Designing a nanobody against a thioredoxin family protein

A surface made of loop backbone and modest nonpolar side chains, with charged residues nearby, poses a chemical problem. A binder must cover the nonpolar groups while replacing the hydrogen bonds that any buried polar groups once made with water. Here that surface belongs to a thioredoxin family protein from Desulfobacterales, and the binder is a nanobody. All structures and outcomes below are computed, and none has been checked by experiment.

The target sequence is: MGEPIEAEKPQGLEVKVLGPGCPNCEKLEQMVYQVMETENIIGSVEHVRDLEEIASYGLVGLPALVINGEVKSVGRFPRESQLRDWFEQAAVHGH

The starting nanobody is: EVQLLESGGGLVQPGGSLRLSCAASGRVSNIYLMAWFRQAPGKERELVSEIYYDGSTNYADSVKGRFTISRDNSKNTLYLQMNSLKPEDTAVYYCNAIIRDGNFFLMYWGQGTLVTVSS

Computed backbone of the complex, before any changes:
């Protein structure tokens, strides 16, 4: 893995969990934190509950997972291995 | 399998009033919230008001004191009473519903109803 470049966000992941308060919203957020800790990944995690922001993504289901502005999961609970792959690819490529 | 149909839009003079309706049909159980959005030409869609399953409400600052959201559970119908209308309220108004489906939510939209406030 290459050295992070602070001026851009290639190594600082922006992860958003979109959804109202729900058990799967909370589980997804917890899984995100756990994977980031296990993989030693630096980034931010926001649980977005604001309906206007959620609606701007044009989604048909919730919760949804957004990584660096890209929607990765909608209305489902991704496997931990899939989440790890997405995080590792995002950290290496920087976007 | 929920369908939302808005009605009540039209042309109105500034200072006038309109009442929008959104009839929900299909399997309309476990509604978590319903909301009104609007989209003016050339602008992004914005939240106008929302009403939750427990009756709590929220309004955009631009419509507070002028618009009132309400529901009639017996008819599965969402309303928006719009008073003191201004030209900037001109937009297509969309009904939105978030419905709990087990541990997840489904998000539904209506086709929209046009409101024109002409000076």
């Amino acid at each position: 893995m290459g050295e992070p470049i602070e001026a851009e966000k290639p190594q600082g992941l922006e992860v958003k969990v979109l959804g109202p308060g729900c058990p799967n919203c909370e589980k997804l957020e917890q899984m995100v934190y756990q994977v980031m800790e296990t993989e030693n990944i630096i980034g931010s995690v926001e649980h977005v509950r604001d309906l206007e922001e959620i609606a701007s993504y044009g989604l048909v289901g919730l919760p949804a997972l957004v990584i660096n502005g890209e929607v990765k999961s909608v209305g489902r609970f991704p496997r931990e291995s899939q989440l790890r792959d997405w995080f590792e690819q995002a950290a290496v490529h920087g976007h | 399998e929920v369908q939302l149909l808005e009605s009540g839009g039209g042309l109105v003079q500034p200072g006038g009033s309109l009442r929008l309706s959104c009839a929900a049909s299909g399997r309309v159980s476990n509604i978590y919230l319903m909301a009104w959005f609007r989209q003016a030409p050339g602008k992004e869609r914005e939240l106008v008001s929302e009403i939750y399953y427990d009756g709590s409400t929220n309004y955009a600052d631009s419509v507070k004191g002028r618009f009132t959201i309400s529901r009639d559970n017996s008819k599965n119908t969402l309303y928006l009473q719009m008073n003191s209308l201004k030209p900037e309220d001109t937009a297509v108004y969309y009904c939105n519903a978030i419905i709990r489906d087990g541990n997840f939510f489904l998000m539904y939209w209506g086709q929209g109803t046009l409101v024109t406030v002409s000076s």

Numbering runs sequentially along each chain, without an antibody scheme. At the start, binder Tyr32 in CDR1 rests on target Pro20, while framework residues Phe37, Leu47 and Trp109 meet the target helix bearing Leu51, Glu52 and Ala55. In the binder's CDR3, Phe104 lies against target Pro63, Gly75 and Arg76, and binder Phe105 and Met107 form backbone hydrogen bonds with target Leu62 and Val60, respectively. Every mutation is in the binder, and each variant is compared with the parent sequence, meaning the best design so far.

The binder with A35Y is predicted to underperform the parent sequence badly. Ala35, in CDR1, only grazes target Leu51, and with tyrosine there the model finds no reliable binding arrangement. A light contact need not mean spare room, and the ring is probably too large.

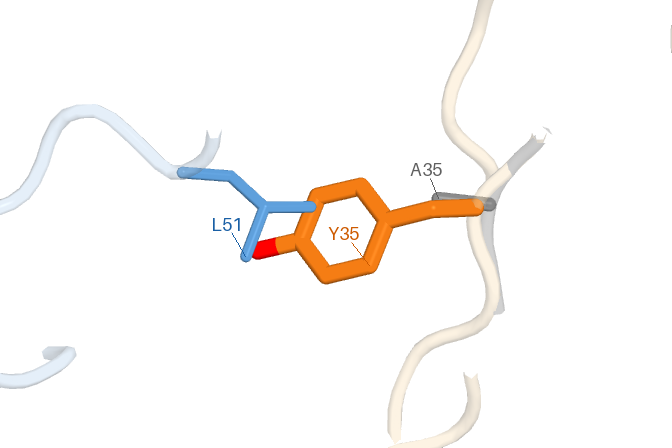
A35Y laid onto the parent's pose near target Leu51, with the old side chain gray, the new one orange and the target blue. Only one of the repeated predictions is pictured each time, with dashes for its possible hydrogen bonds; the discussion ignores those that don't recur across predictions.

The next variant pairs Y32W with M107Y, and the computed verdict is strongly destabilizing for binding. In the parent sequence, Tyr32 touches target Pro20, and binder Met107 lies against target Ala55 and Val60. With both enlarged, no convincing complex forms. Crowding is plausible, but neither mutation can be blamed alone.

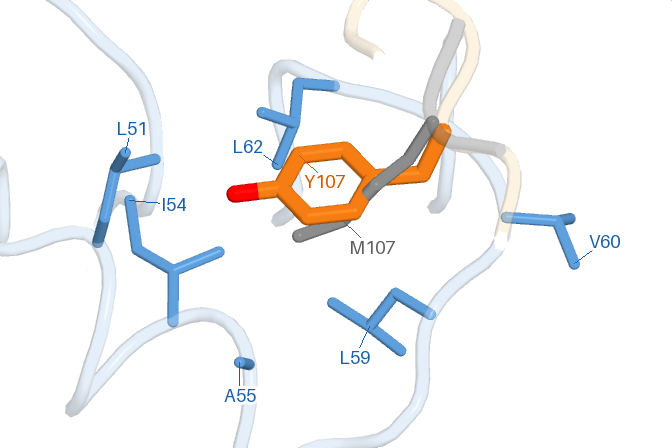
M107Y among target Leu51, Ile54, Ala55, Leu59, Val60 and Leu62.

I'd call L33A with T57I a heavy loser for predicted binding. Shortening Leu33 in CDR1 removes a faint contact with target Leu51, while position 57 in CDR2 has no lasting contact either way. Binder Ile98 newly reaches target Leu51, and binder Met107 reaches target Leu62, so the contacts do not explain so large a loss.

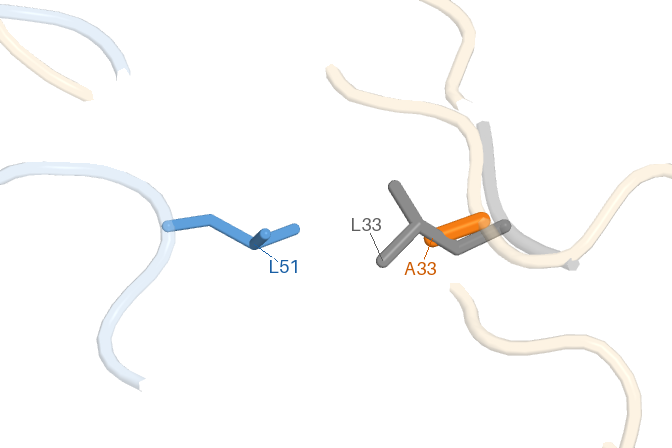
L33A beside target Leu51.

The consequence of Y32R is greatly weakened binding in the model. Arginine trades the ring's packing on target Pro20 for a hydrogen bond to that residue's backbone. Aromatic faces sit well against proline rings, and a hydrogen bond from a flexible, charged side chain seems a poor substitute.

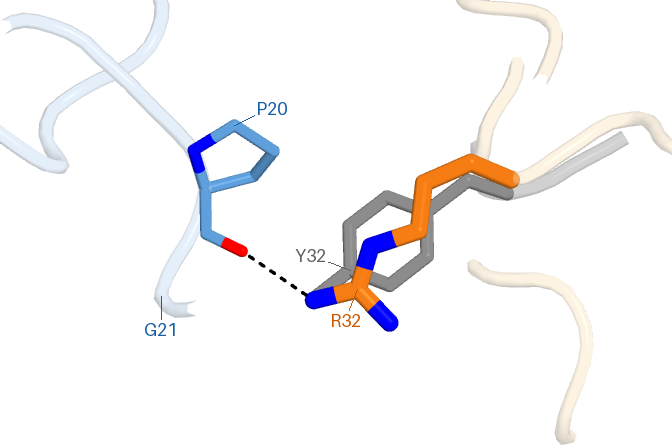
Y32R beside target Pro20 and Gly21.

With F105G, the binder's predicted hold on the target is tighter. Glycine gives up the phenylalanine's contacts with target Pro20, Cys22 and Leu62 but keeps the backbone hydrogen bond to Leu62. Binder Ile98 now settles against target Pro20 and Leu62, binder Tyr32 bonds to the backbone of that proline, and binder Glu46 no longer sits near the like charge of target Glu52. Removing the rigid ring may let the rest of the interface seat better. F105G enters the parent sequence.

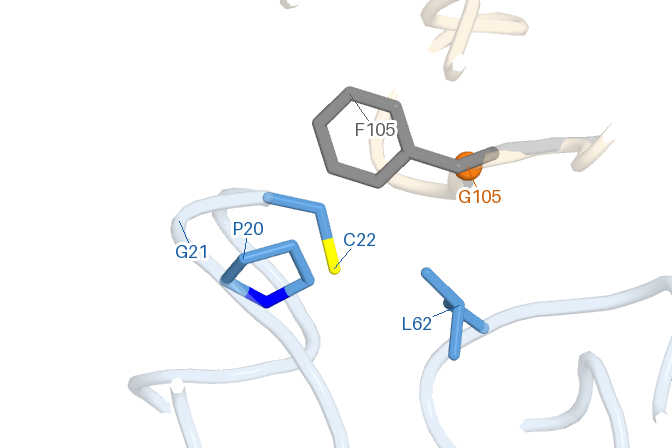
F105G with target Pro20, Gly21, Cys22 and Leu62.

N103G with G105M is worth a look, because it hardly moves predicted binding. In CDR3, Asn103 covers target Pro23 and Asn24, whereas glycine retains only a hydrogen bond to Asn24. Met105 keeps the backbone bond to target Leu62 and reaches target Pro20 and Cys22, but binder Ile98 loses its contacts and the two glutamates approach again. Gains and losses may cancel, and the parent sequence stays.

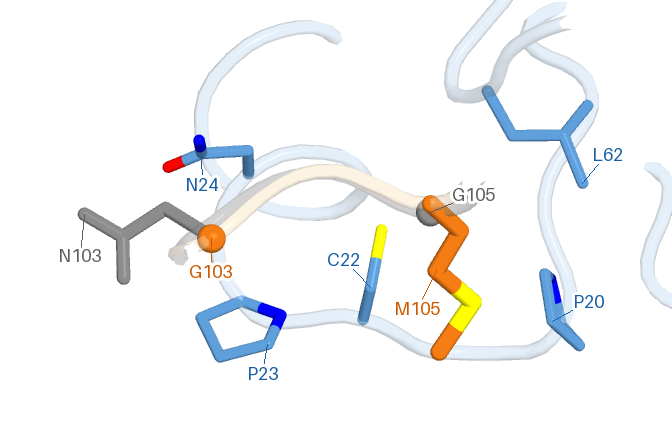
G105M and N103G with target Pro20, Cys22, Pro23, Asn24 and Leu62.

The binder with L33S is predicted to underperform the parent sequence. Leu33 by now rests against target Leu51, and serine loses that contact, although binder Ile98 picks one up. As with alanine earlier, a short side chain seems unable to do the leucine's job.

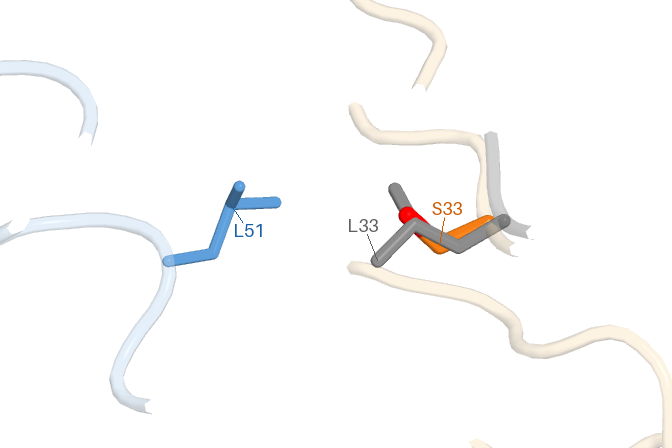
L33S beside target Leu51.

For A35W, the computed verdict is strongly destabilizing for binding. Alanine's glancing contact with target Leu51 gives way to a complex that cannot be placed with confidence. Tyrosine behaves the same way, which suggests that this position has no room for a large ring.

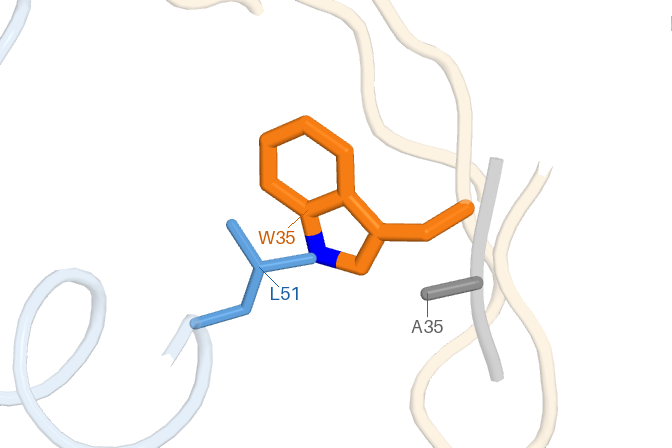
A35W beside target Leu51.

I'd call N103I with M107L a loser by a wide margin for modelled binding. In the parent sequence, Asn103 contacts target Pro23 and Asn24, binder Met107 contacts target Val60, and both make backbone hydrogen bonds. The variant has no dependable pose. Branched aliphatic side chains might disturb this pairing, though their separate effects are unknown.

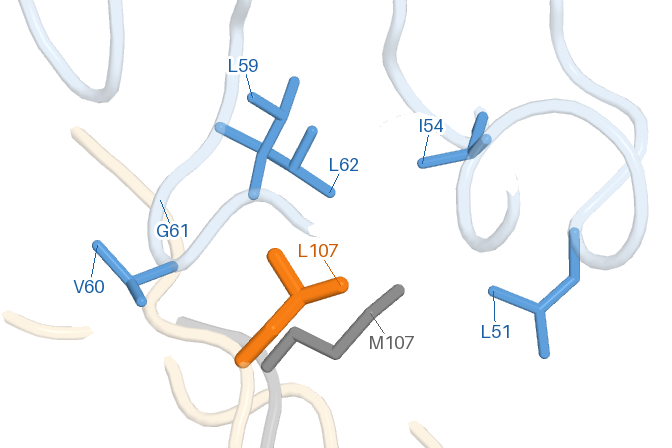
M107L among target Leu51, Ile54, Leu59, Val60, Gly61 and Leu62.

The consequence of Y32F with F104L is sharply weakened predicted binding, with no trustworthy complex. Tyr32, which both touches and hydrogen bonds to target Pro20, loses its hydroxyl. Binder Phe104 loses the ring that spans target Asn24, Pro63, Gly75, Arg76 and Phe77. Leucine may cover that broad patch poorly, but either mutation could be responsible.

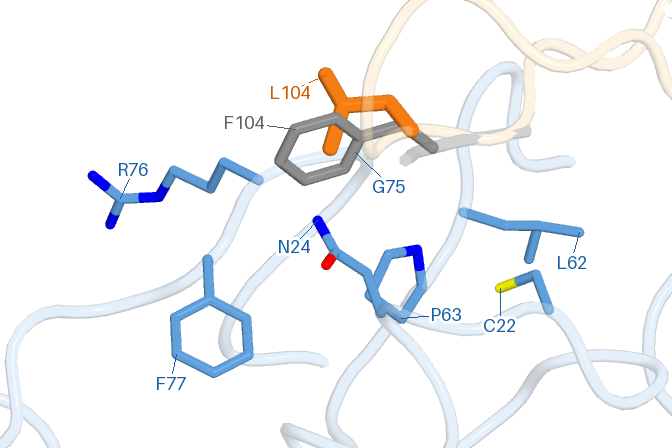
F104L with target Cys22, Asn24, Leu62, Pro63, Gly75, Arg76 and Phe77.

With E50F, the modelled hold on the target is much looser. Glu50 in CDR2 only brushes target Leu51, and phenylalanine makes fuller contact. However, binder Ile98 leaves target Pro20, and binder Asn103 loses both target Pro23 and its backbone bond to target Asn24. The local gain appears to come at the expense of CDR3.

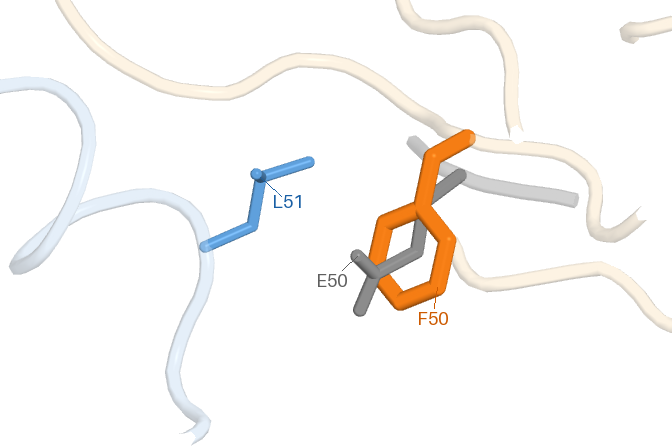
E50F beside target Leu51.

Y52R is worth a look, because it improves predicted binding. Tyr52 in CDR2 has no persistent contact, whereas arginine hydrogen bonds to the backbone of target Arg49, probably helped by its length and its donor groups. Binder Tyr32 loses its hydrogen bond to target Pro20, but binder Tyr32, Phe104 and Leu106 gain contacts with target Cys22, Leu62 and Val60, respectively. Y52R is carried forward.

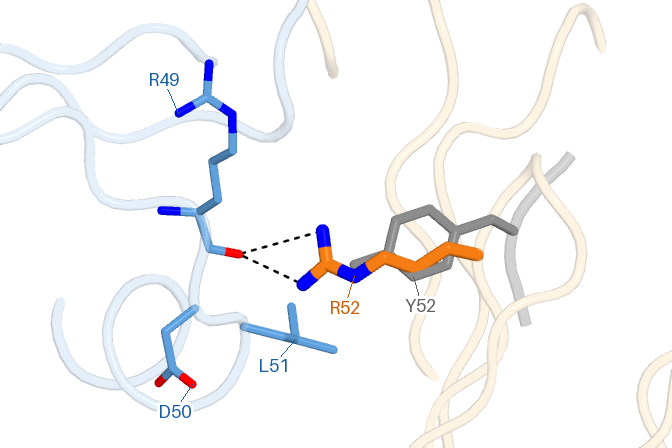
Y52R with target Arg49, Asp50 and Leu51.

The binder with N30G and L106T is predicted to outbind the parent sequence. Position 30 in CDR1 makes no regular contact before or after, and Thr106 in CDR3 touches target Val60 more lightly than leucine does. The contacts do not explain the gain, and neither mutation can claim it alone. Both join the parent sequence.

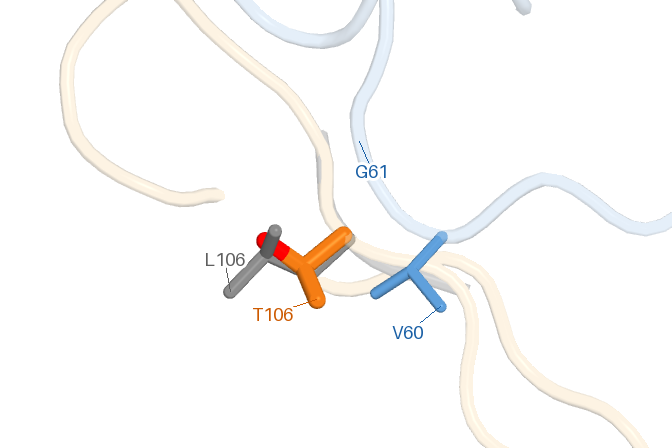
L106T beside target Val60 and Gly61.

For Y32K with M107E, the computed verdict is strongly destabilizing for binding. The parent's Tyr32 covers target Pro20 and Cys22, and its Met107 covers target Ala55 and Val60. The variant finds no credible pose, perhaps because burying a charge against such nonpolar surfaces costs too much lost hydration.

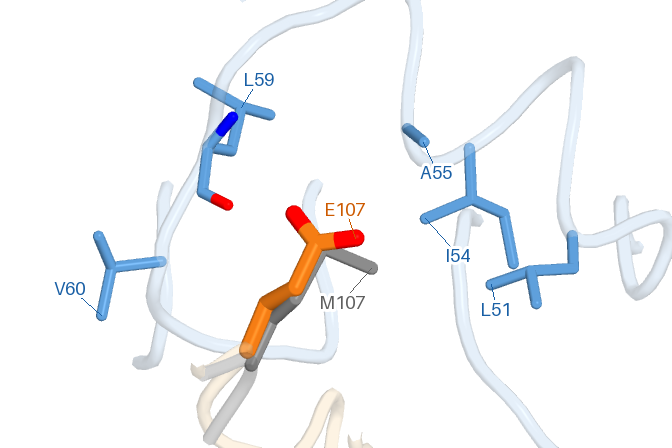
M107E laid onto the parent's pose among target Leu51, Ile54, Ala55, Leu59 and Val60.

I'd call Y32W, now on its own, a loser for predicted binding. Tryptophan still meets target Pro20 and Cys22, but binder Asn103 loses its packing on target Pro23 and Asn24, along with its backbone bond. The larger ring may nudge CDR3 out of place.

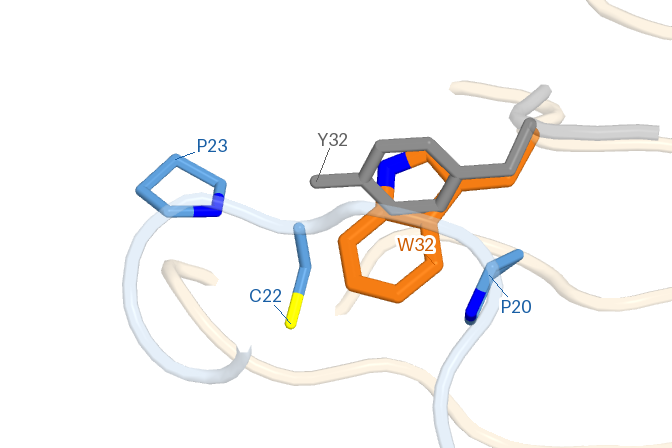
Y32W with target Pro20, Cys22 and Pro23.

The consequence of R100L is weakened binding in the model. Arg100 in CDR3 just skims target Pro23, and leucine makes no stable contact. Binder Arg52 switches its hydrogen bond from target Arg49 to Pro20, binder Tyr32 leaves target Cys22, and binder Asn103 loses its backbone bond to target Asn24. Arg100 may therefore act indirectly, by supporting the loop's shape.

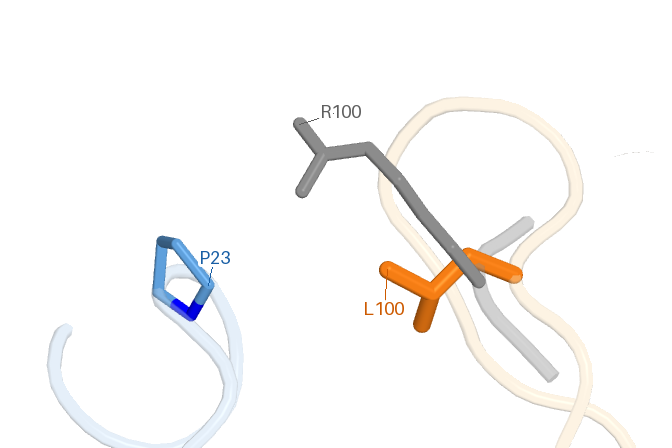
R100L beside target Pro23.

With T106G, the predicted hold on the target is much looser. Both residues barely reach target Val60, but binder Asn103 comes away from target Pro23 and Asn24, exchanging its backbone-to-backbone bond for a different hydrogen bond to Asn24. A second glycine beside binder Gly105 may leave CDR3 too flexible.

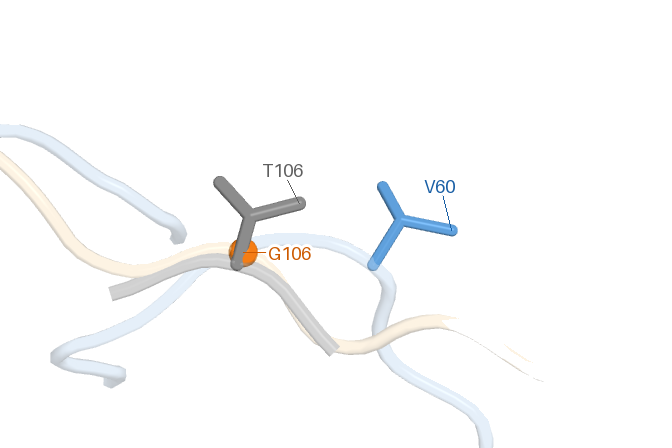
T106G beside target Val60.

I98L is worth a look, because it severely impairs predicted binding. Leucine at this CDR3 position keeps the contacts with target Pro20 and Leu62, and binder Leu33 gains one with that proline. Yet binder Tyr32, Phe104 and Met107 lose target Pro20, Leu62 and Ala55, respectively. Simply moving a side-chain branch seems enough to unsettle the neighbours.

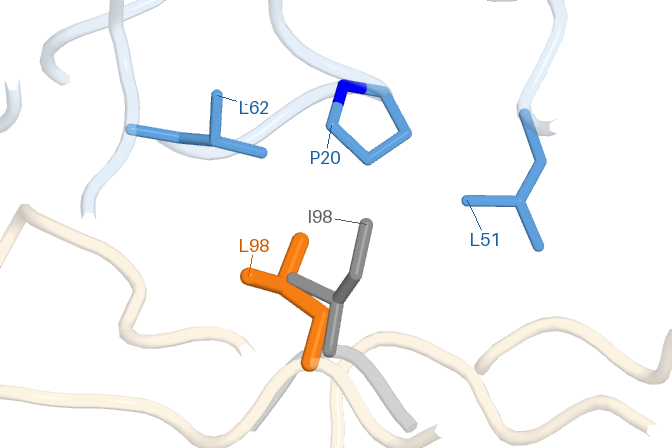
I98L with target Pro20, Leu51 and Leu62.

The binder with E50W is predicted to fall far short of the parent sequence. Glu50 by now lies against target Leu51, as does tryptophan, but binder Arg52 loses its hydrogen bond to target Arg49. As with phenylalanine, bulk here seems to disrupt contacts elsewhere.

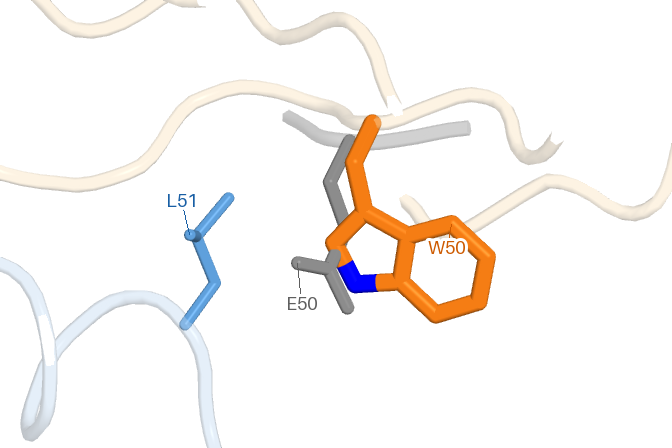
E50W beside target Leu51.

The best design overall carries N30G, Y52R, F105G and L106T. It is predicted to bind far better than the starting nanobody, and its interface is modelled with confidence.

Its sequence is: EVQLLESGGGLVQPGGSLRLSCAASGRVSGIYLMAWFRQAPGKERELVSEIRYDGSTNYADSVKGRFTISRDNSKNTLYLQMNSLKPEDTAVYYCNAIIRDGNFGTMYWGQGTLVTVSS

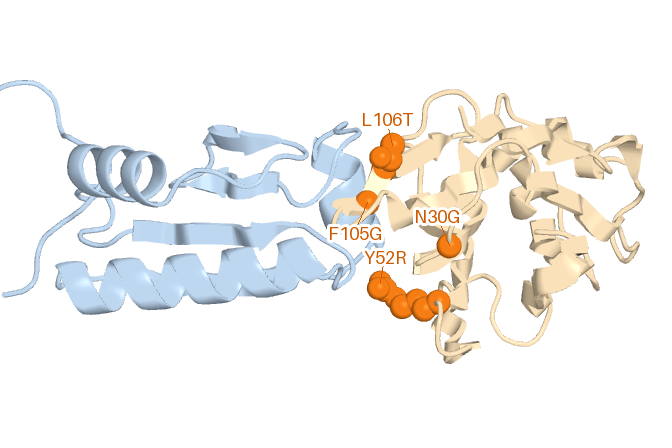
The final complex, with the target pale blue, the binder pale orange and the side chains that differ from the start as orange spheres.

For this target, the predictions favor a CDR3 that pairs backbone with backbone, joining binder Asn103, Gly105 and Met107 to target Asn24, Leu62 and Val60. Closely fitted side chains surround those bonds. Binder Tyr32 covers target Pro20 and Cys22, binder Ile98 bridges target Pro20 and Leu62, binder Phe104 spreads its ring over the patch around target Pro63, and the flexible binder Met107 meets target Ala55 and Val60. Glycine is preferred to phenylalanine at binder position 105, although methionine is tolerated alongside N103G. Threonine at 106 is favored in company with Gly30.

Along the target helix, the predictions favor a nonpolar binder Leu33 against target Leu51, a small binder Ala35, and a long hydrogen bond donor, binder Arg52, reaching the backbone of the nearby target Arg49. Framework residues Phe37, Leu47 and Trp109 also contact this helix, though no variant tests them. In the binder, the predictions argue against large rings at 35 or 50, short side chains at 33, arginine or tryptophan at 32, leucine at 98 or 100, and glycine at 106. A new contact is best judged together with what happens to the rest of the interface.